Biochemist: The target is L-rhamnose 1-epimerase from Bacteroidota, or possibly one domain of it. Its sequence: MKRVGMVTGIRPEKIAYYKELHAATWQGVLKKIHEANIRNYTIYLKQIDTAYYLFSHYEYIGTDYESDMKKIAADSVTQRWWRETAPCQLPLPEAAAKGETWTAMEEVFHAD

The starting design, a 64-residue minibinder: SKMTKEEIEKLIDEAYEKYFDKLDEYFEENGDDDNDETIEYVMKVTSNFMAARPRALLLLAAQQ

Predicted structure:
């Protein structure tokens, strides 16, 4: 099992829409997340100074993470979902330099 | 020569629209199968989208 923690920024004017989307996440998106061996997926919102951030965590229980992530990306329902969510987000400079949305965080503690 | 926040946001929105329209065209013509050919196409289109322009625009907006 792999634990994944990530952070990205969010446009303040898009926060309400982002929350609305996730209050009723599309069933096809949830299905693909589950099929990709992702479990216990949580996203937190926090303001730090004048900026807003999304902090996510999930558990990956599969055997080939890269392959599972590529299959998610190839799914049309997931891509239509990302069409709604991606413009809300503001990648941190590290992720933006790679053309990515989320920045991986270092795990420093875990207890069962 | 300094772009306004609105101008930067418009360029970012146009880049996302172009990217997602291109993927939608593929899915409309080829279906929703997550086979190797679909994965390869999505990775190619995403790589083009990840190249410089949207990334640079997001960096400029973050520096404003």
């Amino acid at each position: 099992m792999k634990r994944v923690g990530m952070v990205t920024g969010i446009r303040p004017e898009k926060i309400a829409y982002y929350k609305e989307l996730h209050a009723a996440t599309w069933q096809g998106v949830l299905k693909k997340i589950h099929e990709a061996n992702i479990r216990n997926y949580t996203i937190y919102l926090k303001q730090i100074d004048t900026a807003y951030y999304l902090f996510s965590h999930y558990e990956y229980i599969g055997t080939d993470y890269e392959s599972d992530m590529k299959k998610i990306a190839a799914d049309s329902v997931t891509q239509r979902w990302w069409r709604e969510t991606a413009p809300c987000q503001l990648p941190l400079p590290e992720a933006a330099a790679k053309g990515e949305t989320w920045t991986a965080m270092e795990e420093v503690f875990h207890a069962d | 020569s300094k772009m306004t926040k609105e101008e930067i946001e418009k360029l970012i929105d146009e880049a996302y629209e172009k990217y997602f329209d291109k993927l939608d065209e593929y899915f409309e013509e080829n279906g929703d199968d997550d086979n190797d050919e679909t994965i390869e196409y999505v990775m190619k289109v995403t790589s083009n989208f990840m190249a410089a322009r949207p990334r640079a625009l997001l960096l400029l907006a973050a520096q404003q």

Where does it sit?

Structural biologist: Its two helices and their connecting loop lie against target helices and loops running roughly from Lys70 to Thr101, with Arg11 alongside. Every structure and binding outcome here is computed, not measured. Each trial modifies the incumbent, the best design so far, and only improvements are kept.

Biochemist: Trial 1 is A61Y. Ala61, in the binder's second helix, has no steady target contact.

Structural biologist: Predicted binding is about the same, so Ala61 stays. The tyrosine rests on the target's Pro93 and hydrogen-bonds to the Pro91 backbone, but extra contacts need not bring a gain.

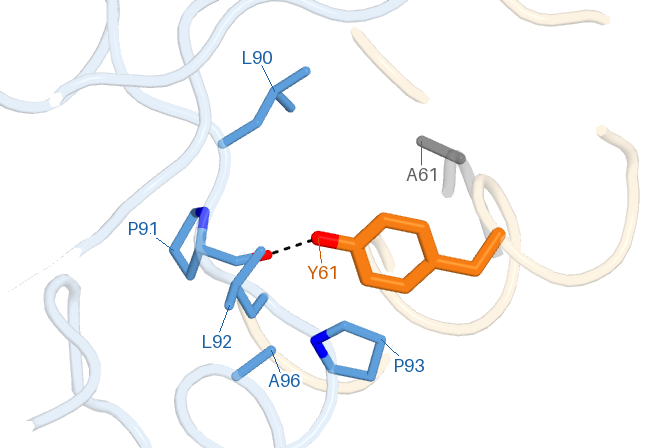
A61Y near Pro91 and Pro93, with the old side chain gray, the new one orange and target residues blue. Here and below, any dashes link polar atoms that lie close in one sampled model; the description keeps to bonds found in a majority of the models.

Biochemist: What about F20D, D32N and M50I? First-helix Phe20 lies against the target's Trp82 and Arg83, loop residue Asp32 hydrogen-bonds to Ser76, and second-helix Met50 touches Gly99 and Glu100.

Structural biologist: That variant is predicted to bind far worse, with no reliable placement on the target. Trading an aromatic ring for a charge could be costly, but any of the three swaps may contribute.

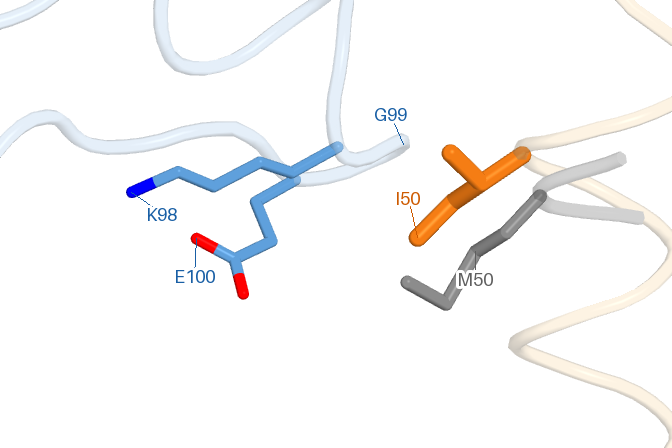
M50I near Gly99 and Glu100, overlaid on the earlier pose.

Biochemist: And L58Y, where the second-helix leucine makes no consistent contact?

Structural biologist: It is predicted to bind worse. The tyrosine finds no steady partner either, and the contacts don't explain the decline.

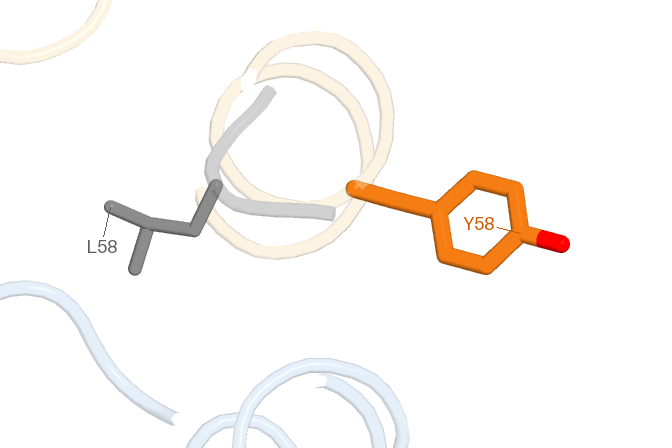
L58Y, with no target residue close enough to draw.

Biochemist: Trial 4 combines E9A, Y19F and L59M. In the first helix, Glu9 sits near the target's like-charged Glu13, and Tyr19 grazes Gln79. Leu59, in the second, has no regular partner.

Structural biologist: Predicted binding is far worse, and the binder's position becomes uncertain. Removing a repulsion should help, so the lost hydroxyl or altered helix packing may outweigh it.

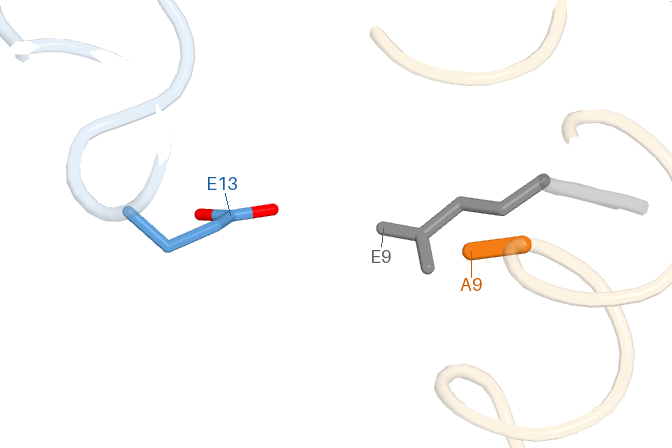
E9A beside the target's Glu13.

Biochemist: How do F20T, F27H and R55Q fare? Phe20 covers Trp82 and Arg83, and Phe27, further along that helix, meets the target's Ser76 and Gln79. Second-helix Arg55 has no stable contact.

Structural biologist: Far worse in the prediction, with no dependable pose. Two nonpolar rings give way to polar groups, plausibly weakening the packing, though the effects can't be separated.

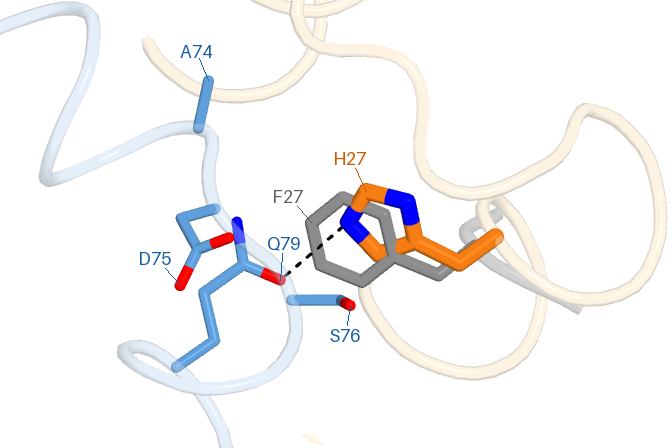
F27H near Ser76 and Gln79.

Biochemist: Then F20H alone, changing the ring against Trp82 and Arg83?

Structural biologist: It is predicted to bind far worse. Histidine still touches Arg83 but loses Trp82, suggesting that this patch needs a larger, more hydrophobic ring.

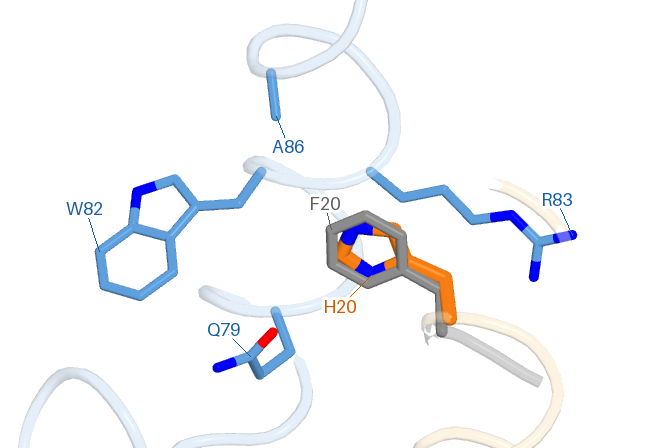
F20H beside Trp82 and Arg83.

Biochemist: Trial 7 brings F27Y, D34V and L57Y. Phe27 rests on Ser76 and Gln79, loop residue Asp34 only brushes the target's Lys32, and second-helix Leu57 lacks a steady contact.

Structural biologist: This design is predicted to bind better and becomes the incumbent, carrying all three forward. Tyr27 keeps the old packing and adds a hydrogen bond to the target's Ala74 backbone. Val34 nestles against Lys71, Ala74 and Asp75, where an aspartate might be repelled, while Tyr57 reaches Leu90 and Pro91. Each could help, so the credit belongs to the set.

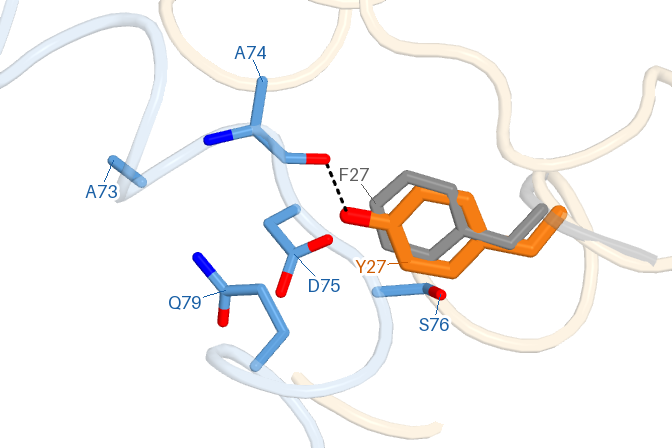
F27Y near Ala74, Ser76 and Gln79.

Biochemist: What does R53S do? In this incumbent, second-helix Arg53 hydrogen-bonds to the target's Thr101 and the Glu100 backbone.

Structural biologist: The model has it binding far worse, without a convincing pose. Serine may offer too little bulk here, or support the helix poorly.

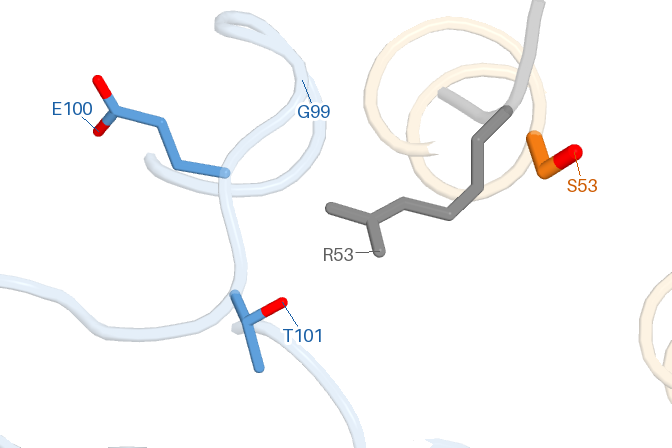
R53S near Glu100 and Thr101, overlaid on the earlier pose.

Biochemist: And Y27I, replacing the tyrosine that bonds to Ala74 and leans on Ser76 and Gln79?

Structural biologist: Binding is predicted to be far worse, and no clear placement emerges. Phenylalanine works here without a hydroxyl, so the flat ring is probably what isoleucine fails to replace.

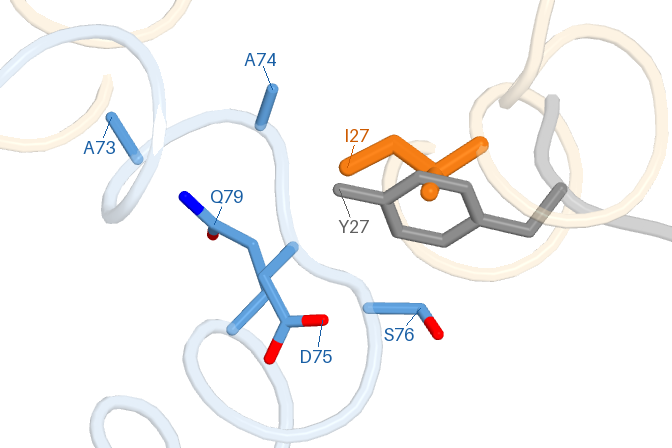
Y27I beside Ala74, Ser76 and Gln79.

Biochemist: Trial 10 is E17D. First-helix Glu17 forms a salt bridge with the target's Arg83.

Structural biologist: The prediction hardly changes, and Glu17 remains. Aspartate keeps the bridge, so either acid's length seems adequate.

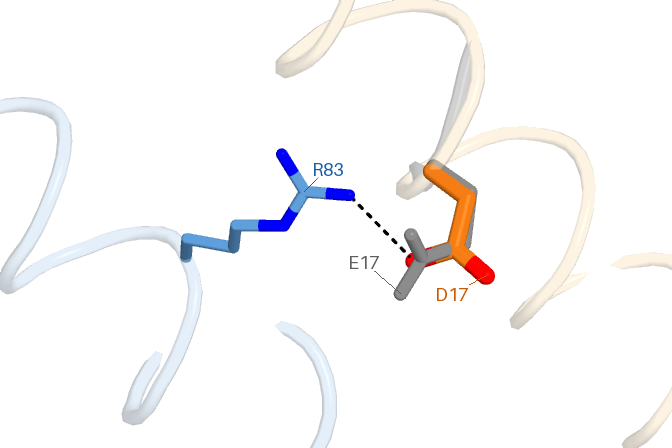
E17D beside Arg83.

Biochemist: What about Y57F, at the ring lying on Leu90 and Pro91?

Structural biologist: It is predicted to bind far worse, leaving the pose unresolved. Only a hydroxyl is removed, so that group appears important, although the incumbent's packing contacts don't show why.

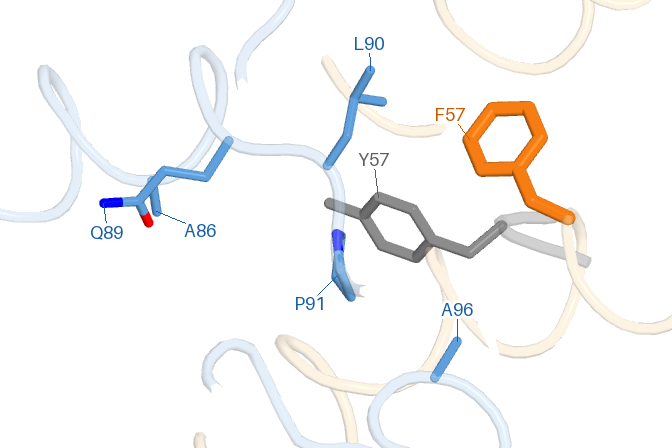
Y57F near Leu90 and Pro91, overlaid on the earlier pose.

Biochemist: Now Y16T, F20E and R53H. First-helix Tyr16 sits on the target's Ala86 and Pro87, Phe20 on Trp82 and Arg83, and Arg53 bonds to Glu100 and Thr101.

Structural biologist: Together they are predicted to bind far worse, with no trustworthy arrangement. Losing neighboring aromatics probably strips away much of the packing, but no single swap can be blamed.

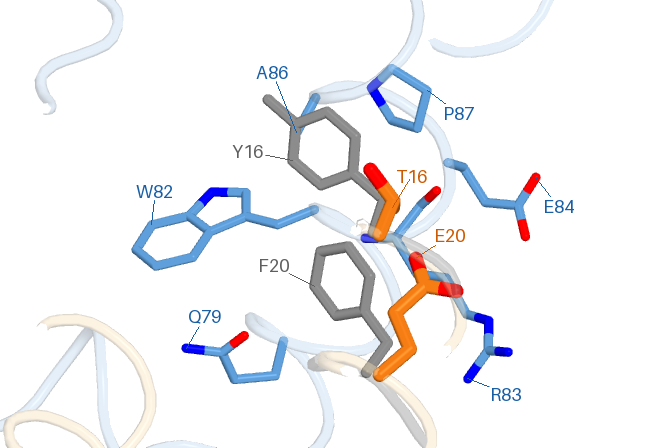
F20E and Y16T near Trp82, Arg83, Ala86 and Pro87, overlaid on the earlier pose.

Biochemist: Trial 13 has D13E, Y27Q and V34W. First-helix Asp13 pairs with the target's Arg11, Tyr27 engages Ala74, Ser76 and Gln79, and Val34 touches Lys71, Ala74 and Asp75.

Structural biologist: Predicted binding is far worse, and the docking is uncertain. Glutamine lacks the ring at 27, and tryptophan may crowd the valine's niche, though neither is tested alone.

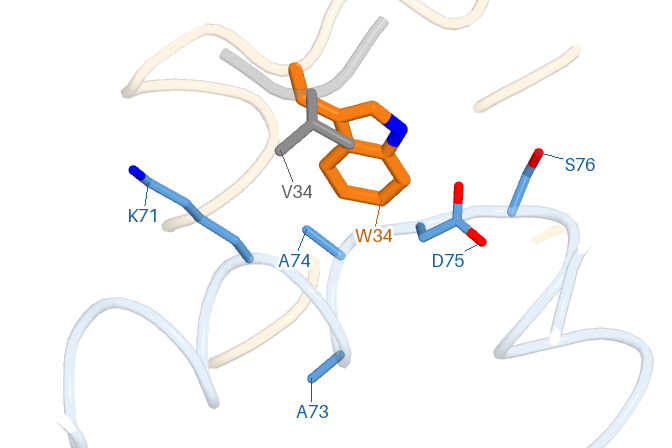
V34W near Lys71, Ala74 and Asp75, overlaid on the earlier pose.

Biochemist: And R53I, at the arginine bonded to Glu100 and Thr101?

Structural biologist: It is predicted to bind about as well, so the incumbent stands. Isoleucine makes no steady target contact, and the binder's Pro54 and Tyr57 lose touch with Ala96 and Leu90, respectively. Arginine's hydrogen bonds therefore look dispensable. Bulk within the binder might distinguish isoleucine from serine, but the contacts can't settle that.

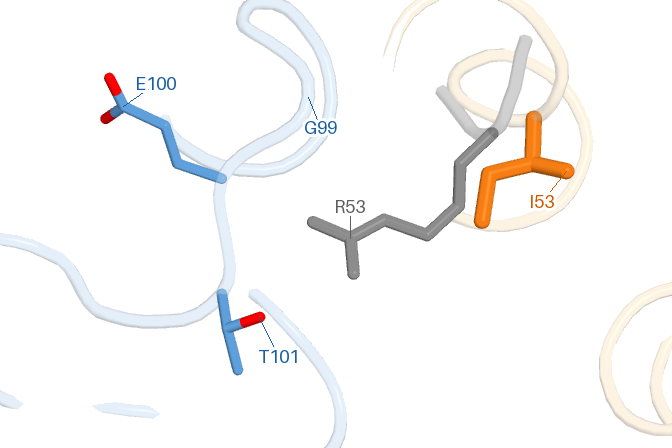
R53I near Glu100 and Thr101.

Biochemist: How about E9W, D24Q and M50F? Glu9 is near the target's Glu13, first-helix Asp24 forms a salt bridge with Arg83, and Met50 lies on Gly99.

Structural biologist: The prediction is for far worse binding, with no well-defined pose. The missing charge at 24 or either bulky replacement could be responsible.

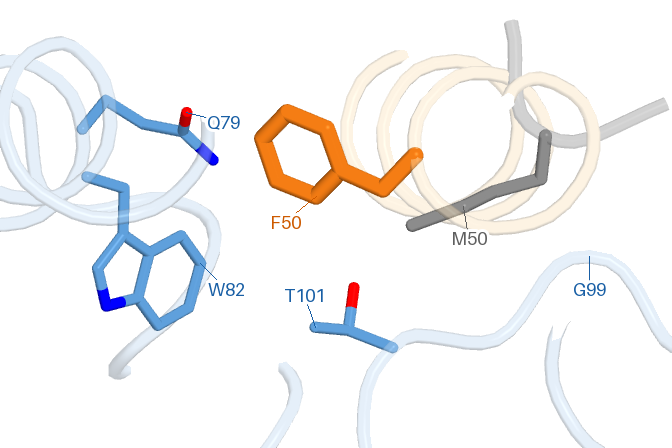
M50F near Trp82, Gly99 and Thr101, overlaid on the earlier pose.

Biochemist: Trial 16 is L60K. Second-helix Leu60 rests against the target's Leu90.

Structural biologist: It is predicted to bind far worse and can't be placed reliably. A charged lysine is presumably a poor partner for that hydrocarbon side chain.

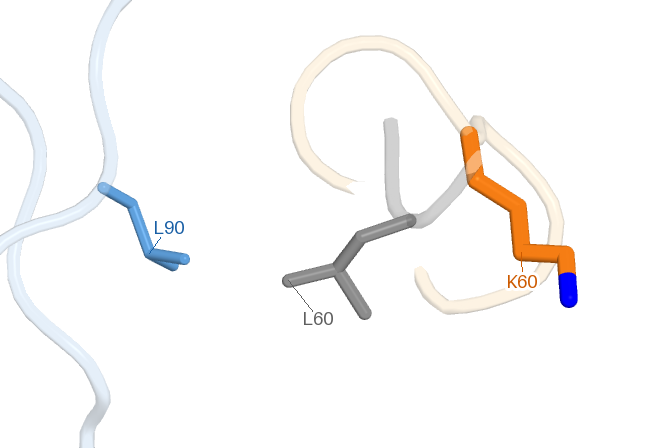
L60K beside Leu90, overlaid on the earlier pose.

Biochemist: What of F20I, D21G and R53A? Phe20 meets Trp82 and Arg83, its neighbor Asp21 pairs with Arg83, and Arg53 reaches Glu100 and Thr101.

Structural biologist: Far worse binding is predicted, with no credible pose. A ring, an acid and a long side chain all go, and glycine may loosen the helix, so several causes are possible.

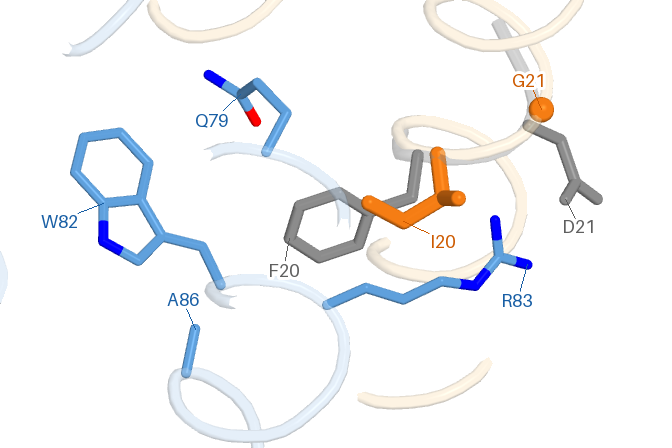
F20I and D21G near Trp82 and Arg83, overlaid on the earlier pose.

Biochemist: And P54G? Pro54, in the second helix, presses on the target's Ala96.

Structural biologist: This one is predicted to bind far better and becomes the incumbent. Glycine only skims Ala96 and Gly99, but other binder residues adjust. Tyr19 now hydrogen-bonds to the target's Gln79 and Tyr57 to Arg11, while Glu9 no longer lies close to Glu13. Arg53 gives up its earlier hydrogen bonds and settles against Thr101. Removing the rigid proline probably lets the helix seat more comfortably.

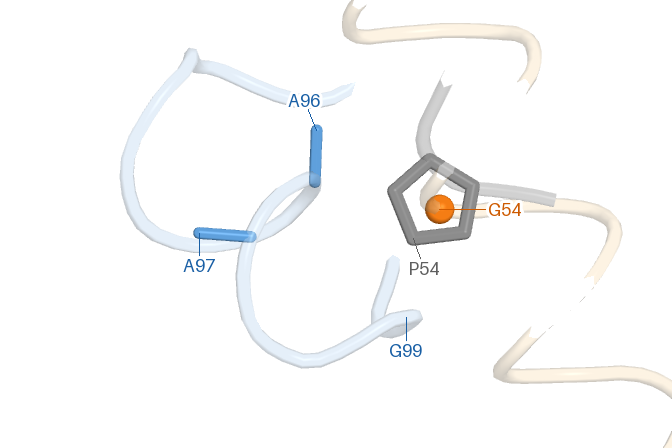
P54G near Ala96 and Gly99.

Biochemist: Which design is best overall?

Structural biologist: The one carrying F27Y, D34V, P54G and L57Y, which has a confidently modelled interface and is predicted to bind far better than the start. Its sequence: SKMTKEEIEKLIDEAYEKYFDKLDEYYEENGDDVNDETIEYVMKVTSNFMAARGRAYLLLAAQQ

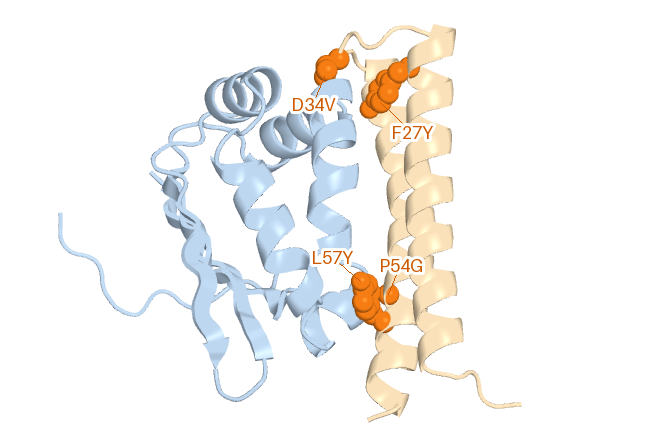
The final complex, with the target pale blue, the binder pale orange and side chains changed from the start as orange spheres.

Biochemist: So what does this target want from a binder?

Structural biologist: The predictions favor a row of aromatics on the first helix: Tyr16 on the target's Ala86 and Pro87, Phe20 on Trp82 and Arg83, and Tyr27 by Ala74 and Ser76. Beside them, the binder's Asp21 and Asp24 pair with Arg83, and Asp24 also with Arg80, though neither acid is tested alone. In the loop, Val34 supplies compact nonpolar packing near Ala74.

On the second helix, they favor glycine over proline at 54, a hydrophobic Leu60, and tyrosine at 57, whose hydroxyl can account for the final hydrogen bonds to the target's Arg11 and Gln89 backbone. Position 53 accepts arginine or isoleucine. Swaps to avoid, on these predictions, are histidine at 20, isoleucine at 27, serine at 53, phenylalanine at 57, tyrosine at 58 and lysine at 60.